A histidine, able both to donate and to accept hydrogen bonds, stands out among the leucines, arginines and small residues of a mostly helical site on an anti-sigma factor antagonist from Pseudonocardiaceae. This protein is the target, and the binder is a nanobody (VHH) of 117 residues.

Target sequence: MTDGNEPPTTRISDSPGSSTVHVELVSNDEGRITLCGEIDHGVAPQLDDALDQLLAEGADRLVVDFQRLSFFDSACISALVRAHARVTERGGTVKLVNVDQYAHRVLQISGLLPLFDIEPET

Starting nanobody: EVQLVESGGGLVQPGRSLTLSCAASGFTGELYLMGWYRQAPGKQRELVAAIVRGYTANADSVKGRFTISRDNAKNSIYLQMNSLRPEDTALYYCAAATMTPSRRHYWGQGTQVTVSS

Co-folded model of the target and the binder:
């Protein structure tokens, strides 16, 4: 853990195999994007790609699943803001599920809680 | 009724700069999300930049060149466009969303930006 305003100096990496974004069309109008491992600058574009796929397939309800997320930074946050803007422009919704206390705190500090429907980790 | 009025578009040479403005009026509650979208002829409308309470997010195609900003006192957002390229030629729309009393989205009429020699 870093002191002051610096980002954490220790990254926790317990992803099985790799950090990635998984996409699934759950129903005719609902898509799920699962964030796995560490979603940083190198991985965050996969969220944009996953959303492109879901929107092309007609999804208008997006669920972003945090269950397998171990770390995320400002690049991931920017991608989530872009996802919200792109989905809601079409009249759709974005819900974040399995959001643990850490992720909730980061979203709170970033001022993003009101942007999303958030379902905490059970 | 919410109105969004864009201004600042025009014809510019490649490499030059423009600033777009969007003034919002007629709203009740908070315009929580605001942003700029663009649509080139024959293409789908695409997000350019969005701002929520000072947090900004830009499309990859304009990262490093365009900057969105917001003046809450004037209920306005701006798009500073630097290093303009011909592919930035498009009709630029301001958009806004409320969260109360309900989630509603609003669009301006658009302002044309044309980048050519």
């Amino acid at each position: 853990m870093t002191d002051g305003n610096e980002p954490p100096t220790t990254r926790i990496s317990d992803s099985p195999g790799s950090s990635t974004v998984h996409v699934e069309l759950v129903s005719n109008d609902e898509g799920r994007i699962t964030l796995c491992g560490e979603i940083d600058h190198g991985v965050a574009p996969q969220l944009d790609d996953a959303l492109d796929q879901l929107l092309a397939e007609g999804a208008d309800r997006l669920v972003v699943d945090f269950q397998r997320l171990s770390f995320f930074d400002s690049a991931c946050i920017s991608a989530l803001v872009r996802a919200h803007a792109r989905v809601t422009e079409r009249g759709g919704t974005v819900k974040l599920v399995n959001v643990d206390q850490y992720a909730h705190r980061v979203l709170q500090i970033s001022g993003l809680l009101p942007l999303f429907d958030i379902e905490p980790e059970t | 009724e919410v109105q969004l009025v864009e201004s600042g578009g025009g014809l510019v040479q490649p490499g030059r700069s423009l600033t777009l403005s969007c003034a919002a009026s007629g709203f009740t509650g908070e315009l929580y999300l605001m942003g700029w979208y663009r649509q080139a002829p024959g293409k789908q409308r695409e997000l350019v930049a969005a701002i929520v309470r000072g947090y900004t997010a830009n499309a990859d195609s304009v990262k490093g060149r365009f900057t969105i900003s917001r003046d809450n006192a004037k209920n306005s957002i701006y798009l500073q466009m630097n290093s303009l390229r011909p592919e930035d030629t498009a009709l630029y729309y301001c958009a806004a969303a409320t969260m109360t009393p309900s989630r509603r989205h609003y669009w301006g009429q658009g302002t044309q930006v044309t980048v050519s020699s």

Residues are numbered sequentially along each chain, not by an antibody scheme. Every structure and every change in binding described here is a computed prediction, and none has been measured. Each trial is compared with the reference, the best design up to that point.

The first trial makes p.Tyr55Phe in CDR2. The starting nanobody cannot be placed reliably on the target, so Tyr55 has no assignable contacts. Predicted affinity is higher, and the variant becomes the reference. Phe55 rests against target Ile77. The two side chains differ only by a hydroxyl, which suggests that this nonpolar spot disfavors a polar group on the ring.

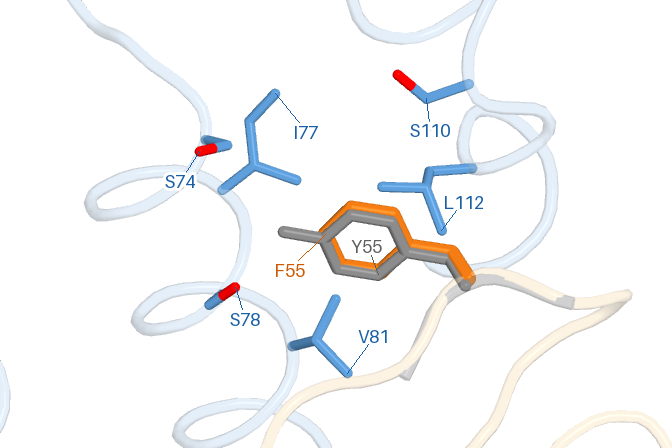
The p.Tyr55Phe mutation, with the old side chain in gray, the new one in orange and target residues, including Ile77, Val81 and Leu112, in blue. Dashes in these pictures mark polar contacts in a single prediction; the text counts only contacts that most of the models share.

Trial 2, p.Val52Trp, enlarges a CDR2 residue that lies against target Leu112 and Leu115. Predicted binding is about the same, and valine stays. The tryptophan meets target Ile77, Val81, Gly111 and Leu112 and hydrogen-bonds to the backbone of Ser110. The nanobody also shifts, rearranging the contacts of its Leu33 and Tyr37, so gains and losses may cancel.

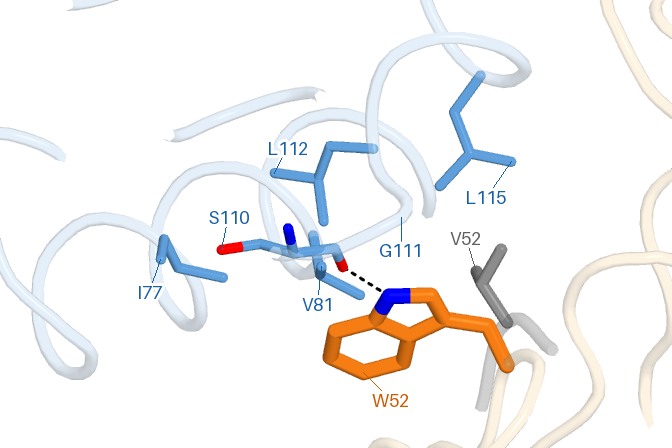
The p.Val52Trp mutation, with target Ile77, Val81, Ser110, Gly111, Leu112 and Leu115.

In trial 3, p.Ala97Gln replaces a CDR3 alanine that has no consistent contact with the target. Predicted binding is much stronger, and the mutation is carried forward. Gln97 forms hydrogen bonds with target His84 and Thr88. Elsewhere, binder Leu33 moves from target Ala85 to Leu115, which binder Val52 releases. The likely source of the gain is an amide that reaches polar partners a methyl group cannot engage.

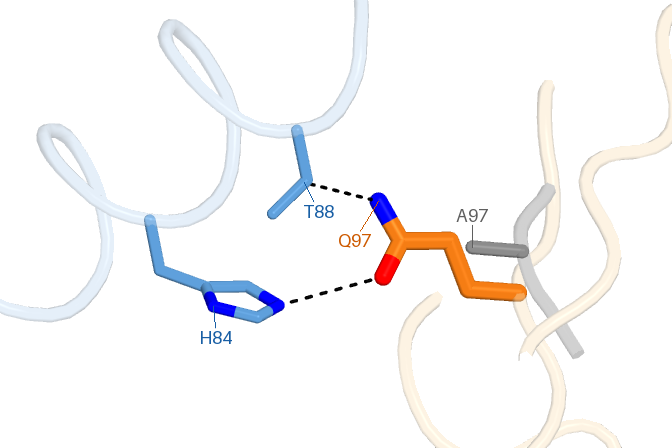
The p.Ala97Gln mutation, with target His84 and Thr88.

Trial 4 is the pair p.Phe55Tyr/p.Gln97Ser. In the reference, Phe55 touches target Ile77, Ser78 and Val81, and Gln97 bonds to target His84 and Thr88. Predicted affinity is much lower, and neither mutation is kept. No reliable binding orientation emerges. Serine may be too short to replace glutamine, and the ring regains its hydroxyl, but the two effects cannot be separated.

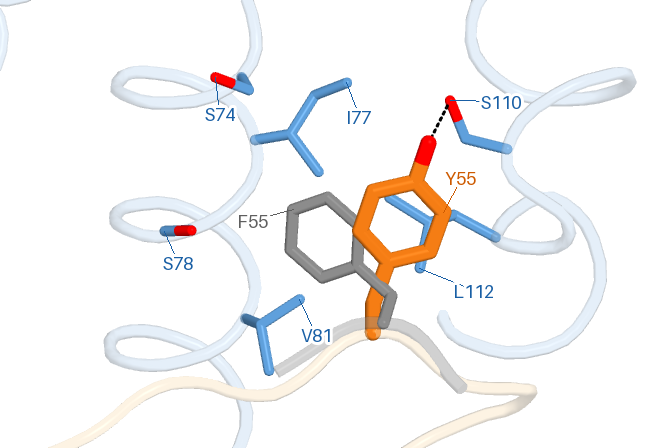
The p.Phe55Tyr mutation, with target residues including Ile77, Ser78 and Val81.

Trial 5, p.Gly54Gln, adds a side chain at a CDR2 position with no lasting target contact. Predicted affinity is essentially unchanged, so the reference stands. The glutamine finds no steady partner either, although binder Val52 picks up target Val81. The position appears to have room for a side chain without much use for this one.

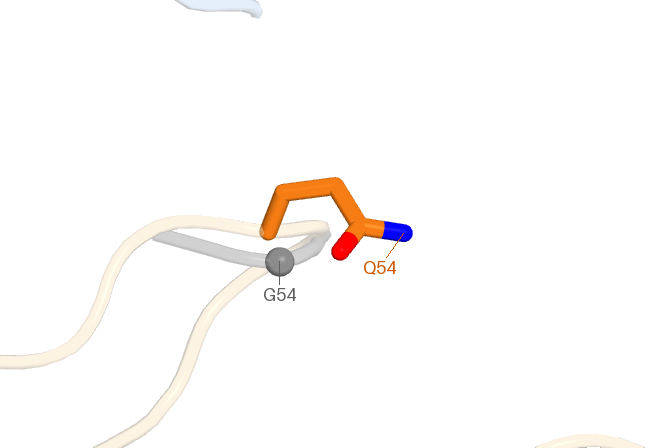
The p.Gly54Gln mutation, with no target residue near enough to be drawn.

Trial 6 moves to CDR1 with p.Tyr32Trp. The tyrosine hydrogen-bonds to the backbone of target Gly111 and leans on Pro114 and Leu115. The variant has weaker predicted binding and is set aside. Of those partners, Trp32 retains only Pro114. The larger ring probably fits less well here, and new contacts from binder Leu33, Met99 and Thr100 do not appear to compensate.

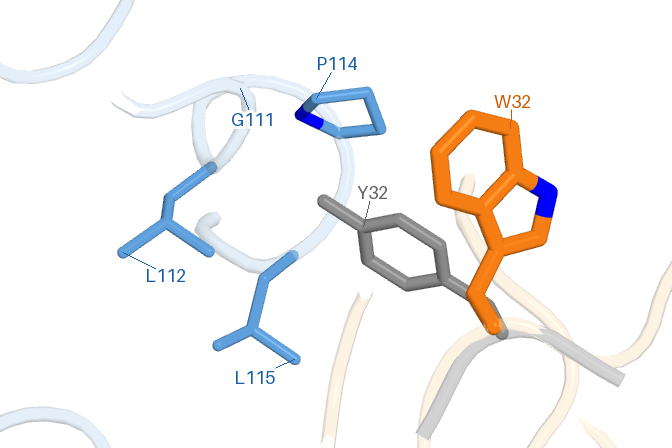
The p.Tyr32Trp mutation, with target Gly111, Leu112, Pro114 and Leu115.

In trial 7, p.Arg53Leu replaces a CDR2 arginine that only grazes target Gly111 and Pro114. Predicted binding is much weaker, and arginine is retained. Leu53 sits against target Gly111, and binder Leu33 gains target Ala85, so the contacts do not explain the loss. Arginine's charge may matter, since the target is acidic overall.

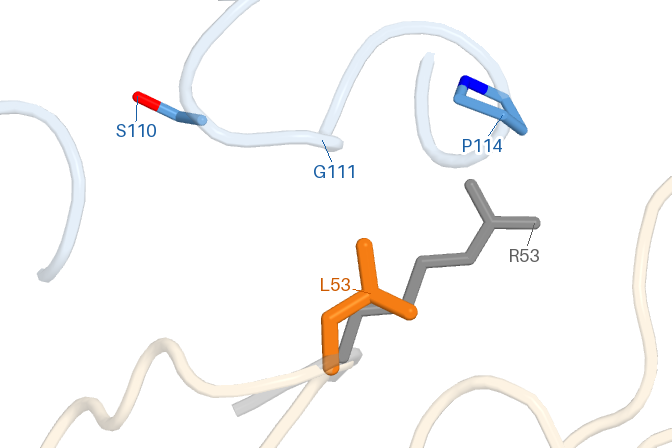
The p.Arg53Leu mutation, with target Ser110, Gly111 and Pro114.

Trial 8, p.His105Arg, alters a CDR3 residue that rests on target Thr88. Predicted affinity is far lower, leaving the reference as it is. Yet Arg105 hydrogen-bonds to target Thr88 and touches both it and Glu89, while binder Arg103 gains a salt bridge to target Asp117. These additions give no reason for the result. Possibly the cost of ordering and desolvating a long, charged side chain exceeds what its contacts return.

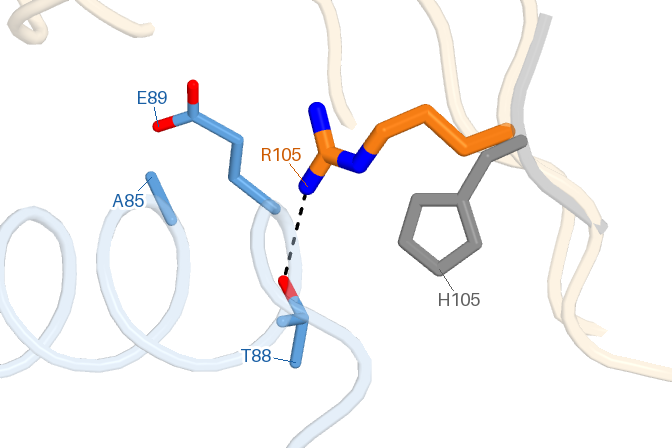
The p.His105Arg mutation, with target Ala85, Thr88 and Glu89.

Trial 9, p.Gly29Val/p.Gly54Gln, replaces glycines in CDR1 and CDR2, neither in steady contact with the target. Predicted affinity is higher, and both mutations enter the reference. Val29 has no regular target partner, and Gln54 merely brushes target Ser110. Around them, binder Val52 gains target Val81 and binder Arg53 settles against target Gly111 and Leu112, while binder Tyr32 loses its hydrogen bond and packing. Replacing flexible glycines may favor a different arrangement of the loops. Because p.Gly54Gln alone is neutral, Val29 probably contributes, but whether it needs Gln54 is untested.

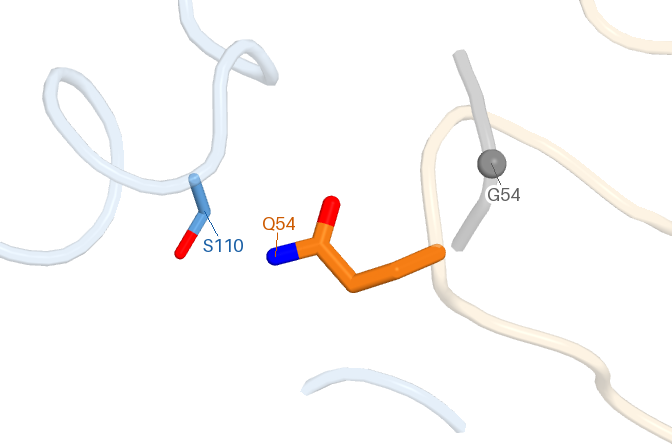
The p.Gly54Gln mutation, with target Ser110.

Trial 10, p.Arg53Glu/p.Arg103Ser, changes two arginines. Arg53 contacts target Gly111 and Leu112, while Arg103, in CDR3, lies against target His84 and hydrogen-bonds to the backbone of Leu115. Predicted binding is far weaker, and the pair is discarded. The complex can no longer be modelled with confidence. A more negative nanobody may suit the acidic target poorly, though neither mutation can be blamed individually.

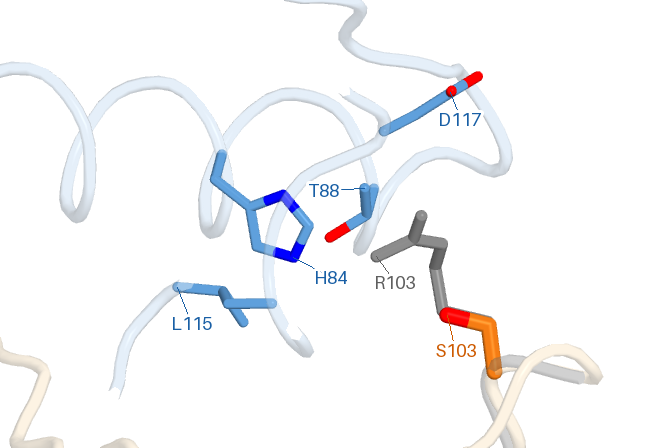
The p.Arg103Ser mutation, laid onto the reference's pose, with target His84, Thr88, Leu115 and Asp117.

Trial 11 makes p.Arg103Leu/p.His105Asn, both in CDR3. The arginine engages target His84 and the Leu115 backbone, and the histidine covers target Thr88. The result is a much lower predicted affinity, so the reference is unchanged. Leu103 contacts target Thr88 instead of the arginine's partners, Asn105 scarcely reaches that threonine, and binder Met99 gains target Leu112. Lost interactions at either mutated position could account for the decline.

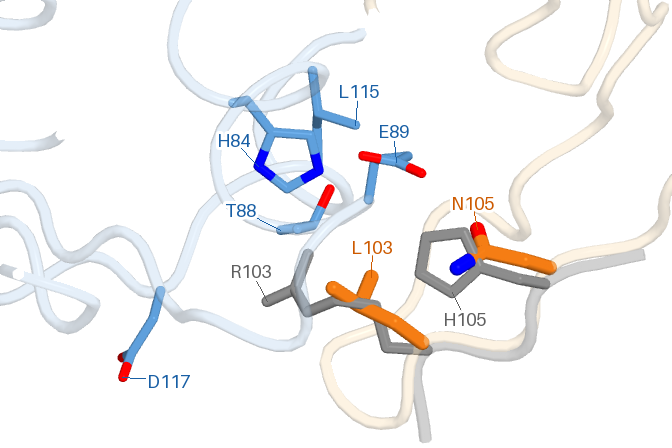
The p.Arg103Leu/p.His105Asn pair, with target His84, Thr88, Glu89, Leu115 and Asp117.

In trial 12, p.Asn58Tyr changes a CDR2 residue whose backbone hydrogen-bonds to target Arg82. Predicted binding stays about level, and asparagine remains. Tyr58 makes the same bond, although binder Ala57 loses touch with target Ser78. An interaction made through the main chain can survive a change of side chain, which probably explains the tolerance.

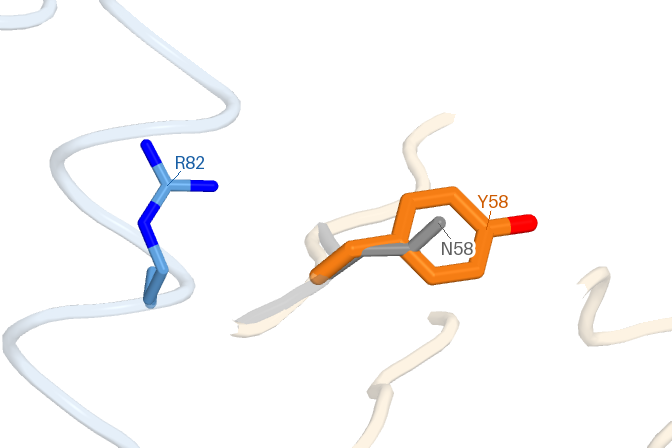
The p.Asn58Tyr mutation, with target Arg82.

Trial 13, p.Arg103Phe, changes only the arginine that meets target His84 and the Leu115 backbone. There is no appreciable change in predicted affinity, and the mutation is not adopted. Phe103 lies against target Thr88, and binder Thr100 gains a main-chain hydrogen bond with the backbone of target Pro114. The arginine's contacts thus seem replaceable. This casts suspicion on p.His105Asn in trial 11, although leucine need not behave like phenylalanine at position 103.

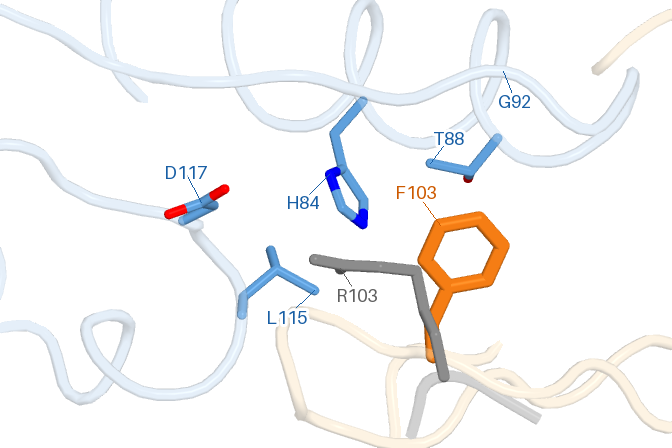
The p.Arg103Phe mutation, with target residues including His84, Thr88 and Leu115.

Trial 14 makes p.Phe55Glu in CDR2, where the ring now sits among target Ser74, Ile77, Ser110 and Leu112. Predicted binding is much weaker, and phenylalanine stays. Glu55 holds only Ile77 of that group, while binder Ala57 gains target Val81. A carboxylate is costly to remove from water and lacks the ring's broad nonpolar face. Together with the tyrosine variants, this points to a preference for a hydrophobic side chain.

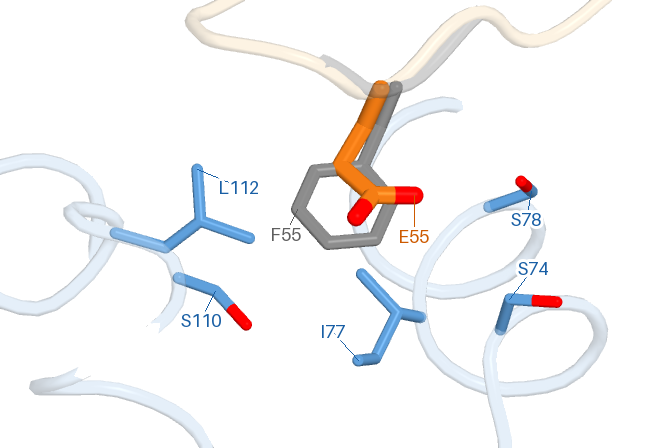
The p.Phe55Glu mutation, with target Ser74, Ile77, Ser78, Ser110 and Leu112.

In trial 15, p.Ala57Ser adds a hydroxyl to a CDR2 residue nestled against target Ser78 and Arg82. Predicted affinity is much lower, and alanine is kept. Ser57 has the same partners, and binder Leu33 gains target Ala85, so the contacts leave the loss unexplained. One possibility is that the hydroxyl gives up water without finding a hydrogen bond in return.

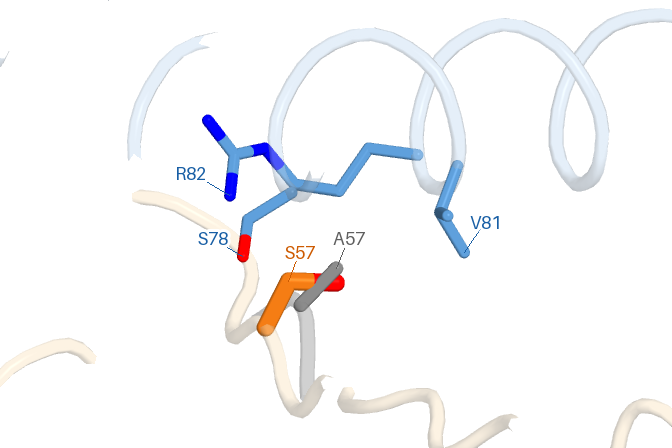
The p.Ala57Ser mutation, with target Ser78, Val81 and Arg82.

Trial 16, p.Leu33Tyr, replaces a CDR1 leucine in contact with target Leu115. Predicted binding proves far weaker, and the reference stands. The variant has no dependable placement from which to read new contacts. A longer, rigid side chain with a polar tip may not fit where the two leucines meet.

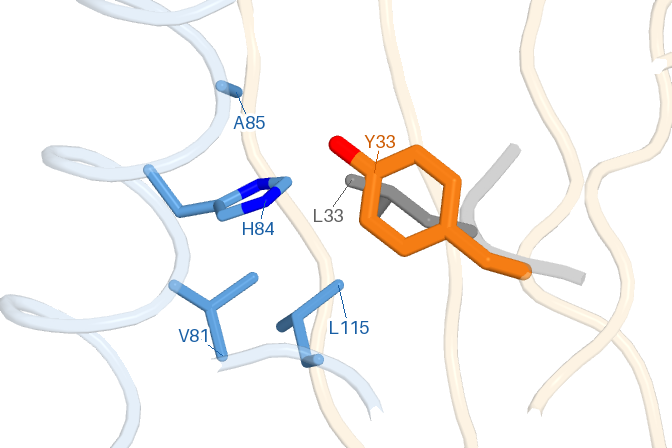
The p.Leu33Tyr mutation, with target Val81, His84, Ala85 and Leu115.

Trial 17 makes p.Val52Phe in CDR2, where valine now touches target Val81 and Leu112. Predicted affinity is far lower, and valine is retained. Phe52 contacts target Leu112 and Leu115. Binder Tyr37 and Thr100 gain hydrogen bonds to the target backbone, but binder Arg53 loses target Gly111 and Leu112, and binder Ala57 loses target Ser78. Size alone is an inadequate explanation, since tryptophan is tolerated in the earlier reference of trial 2. More likely, this ring disturbs the way CDR2 sits in the present one.

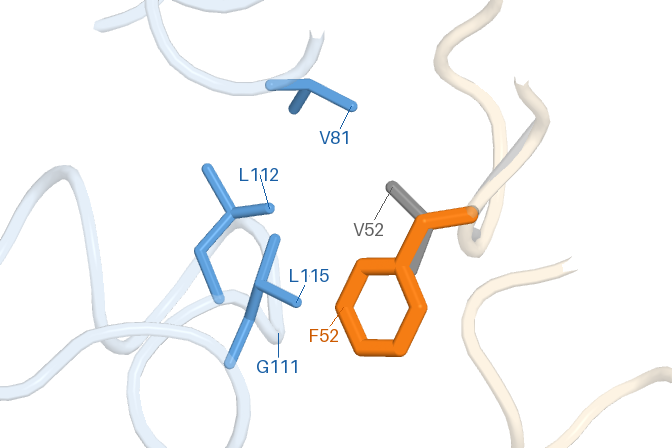
The p.Val52Phe mutation, with target Val81, Gly111, Leu112 and Leu115.

The best design overall is the reference established in trial 9. It carries p.Gly29Val/p.Gly54Gln/p.Tyr55Phe/p.Ala97Gln, its interface is modelled with confidence, and its predicted binding is much stronger than that of the starting nanobody.

Final nanobody: EVQLVESGGGLVQPGRSLTLSCAASGFTVELYLMGWYRQAPGKQRELVAAIVRQFTANADSVKGRFTISRDNAKNSIYLQMNSLRPEDTALYYCAAQTMTPSRRHYWGQGTQVTVSS

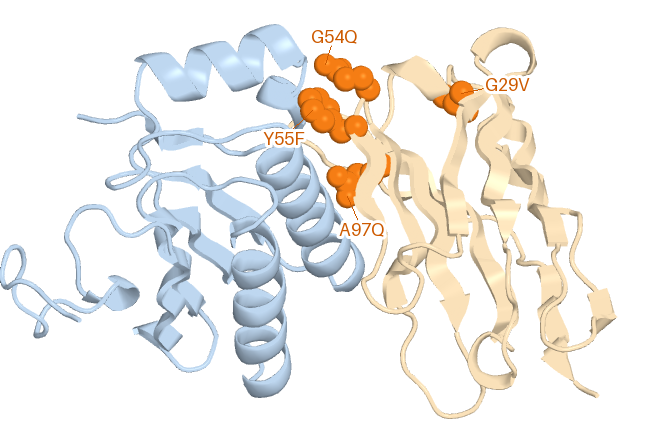
The whole final complex, with the target in pale blue, the binder in pale orange and the side chains that differ from the start as orange spheres.

Against this target, the predictions favor a binder that covers the nonpolar patch formed by Ile77, Val81, Leu112, Pro114 and Leu115. The nanobody does so with a hydrophobic ring at position 55, the aliphatic Val52 and Leu33, and the untested Met99. Beside the patch, target His84 and Thr88 are best served by a polar side chain long enough to hydrogen-bond to both, as binder Gln97 does. Histidine is preferred at binder position 105, arginine at 53, and the small, nonpolar alanine at 57. Val29 and Gln54 help as a pair, probably indirectly.

The backbones of binder Thr56 and Asn58 bond to target Ser78 and Arg82, respectively. In the framework, Leu47 lies against target Arg82, Ala85 and Arg86, while binder Tyr37, Trp107 and the salt-bridging Arg45 surround target Glu89. These framework positions are not varied, so their preferences are unknown.

The predictions tolerate tyrosine at binder position 58 and phenylalanine at 103. They disfavor a hydroxyl or negative charge at 55, serine at 57, tyrosine at 33, tryptophan at 32, phenylalanine at 52, leucine at 53 and arginine at 105. Added contacts do not by themselves raise predicted affinity, which appears to depend more on matching each side chain's polarity and shape to the surface it faces.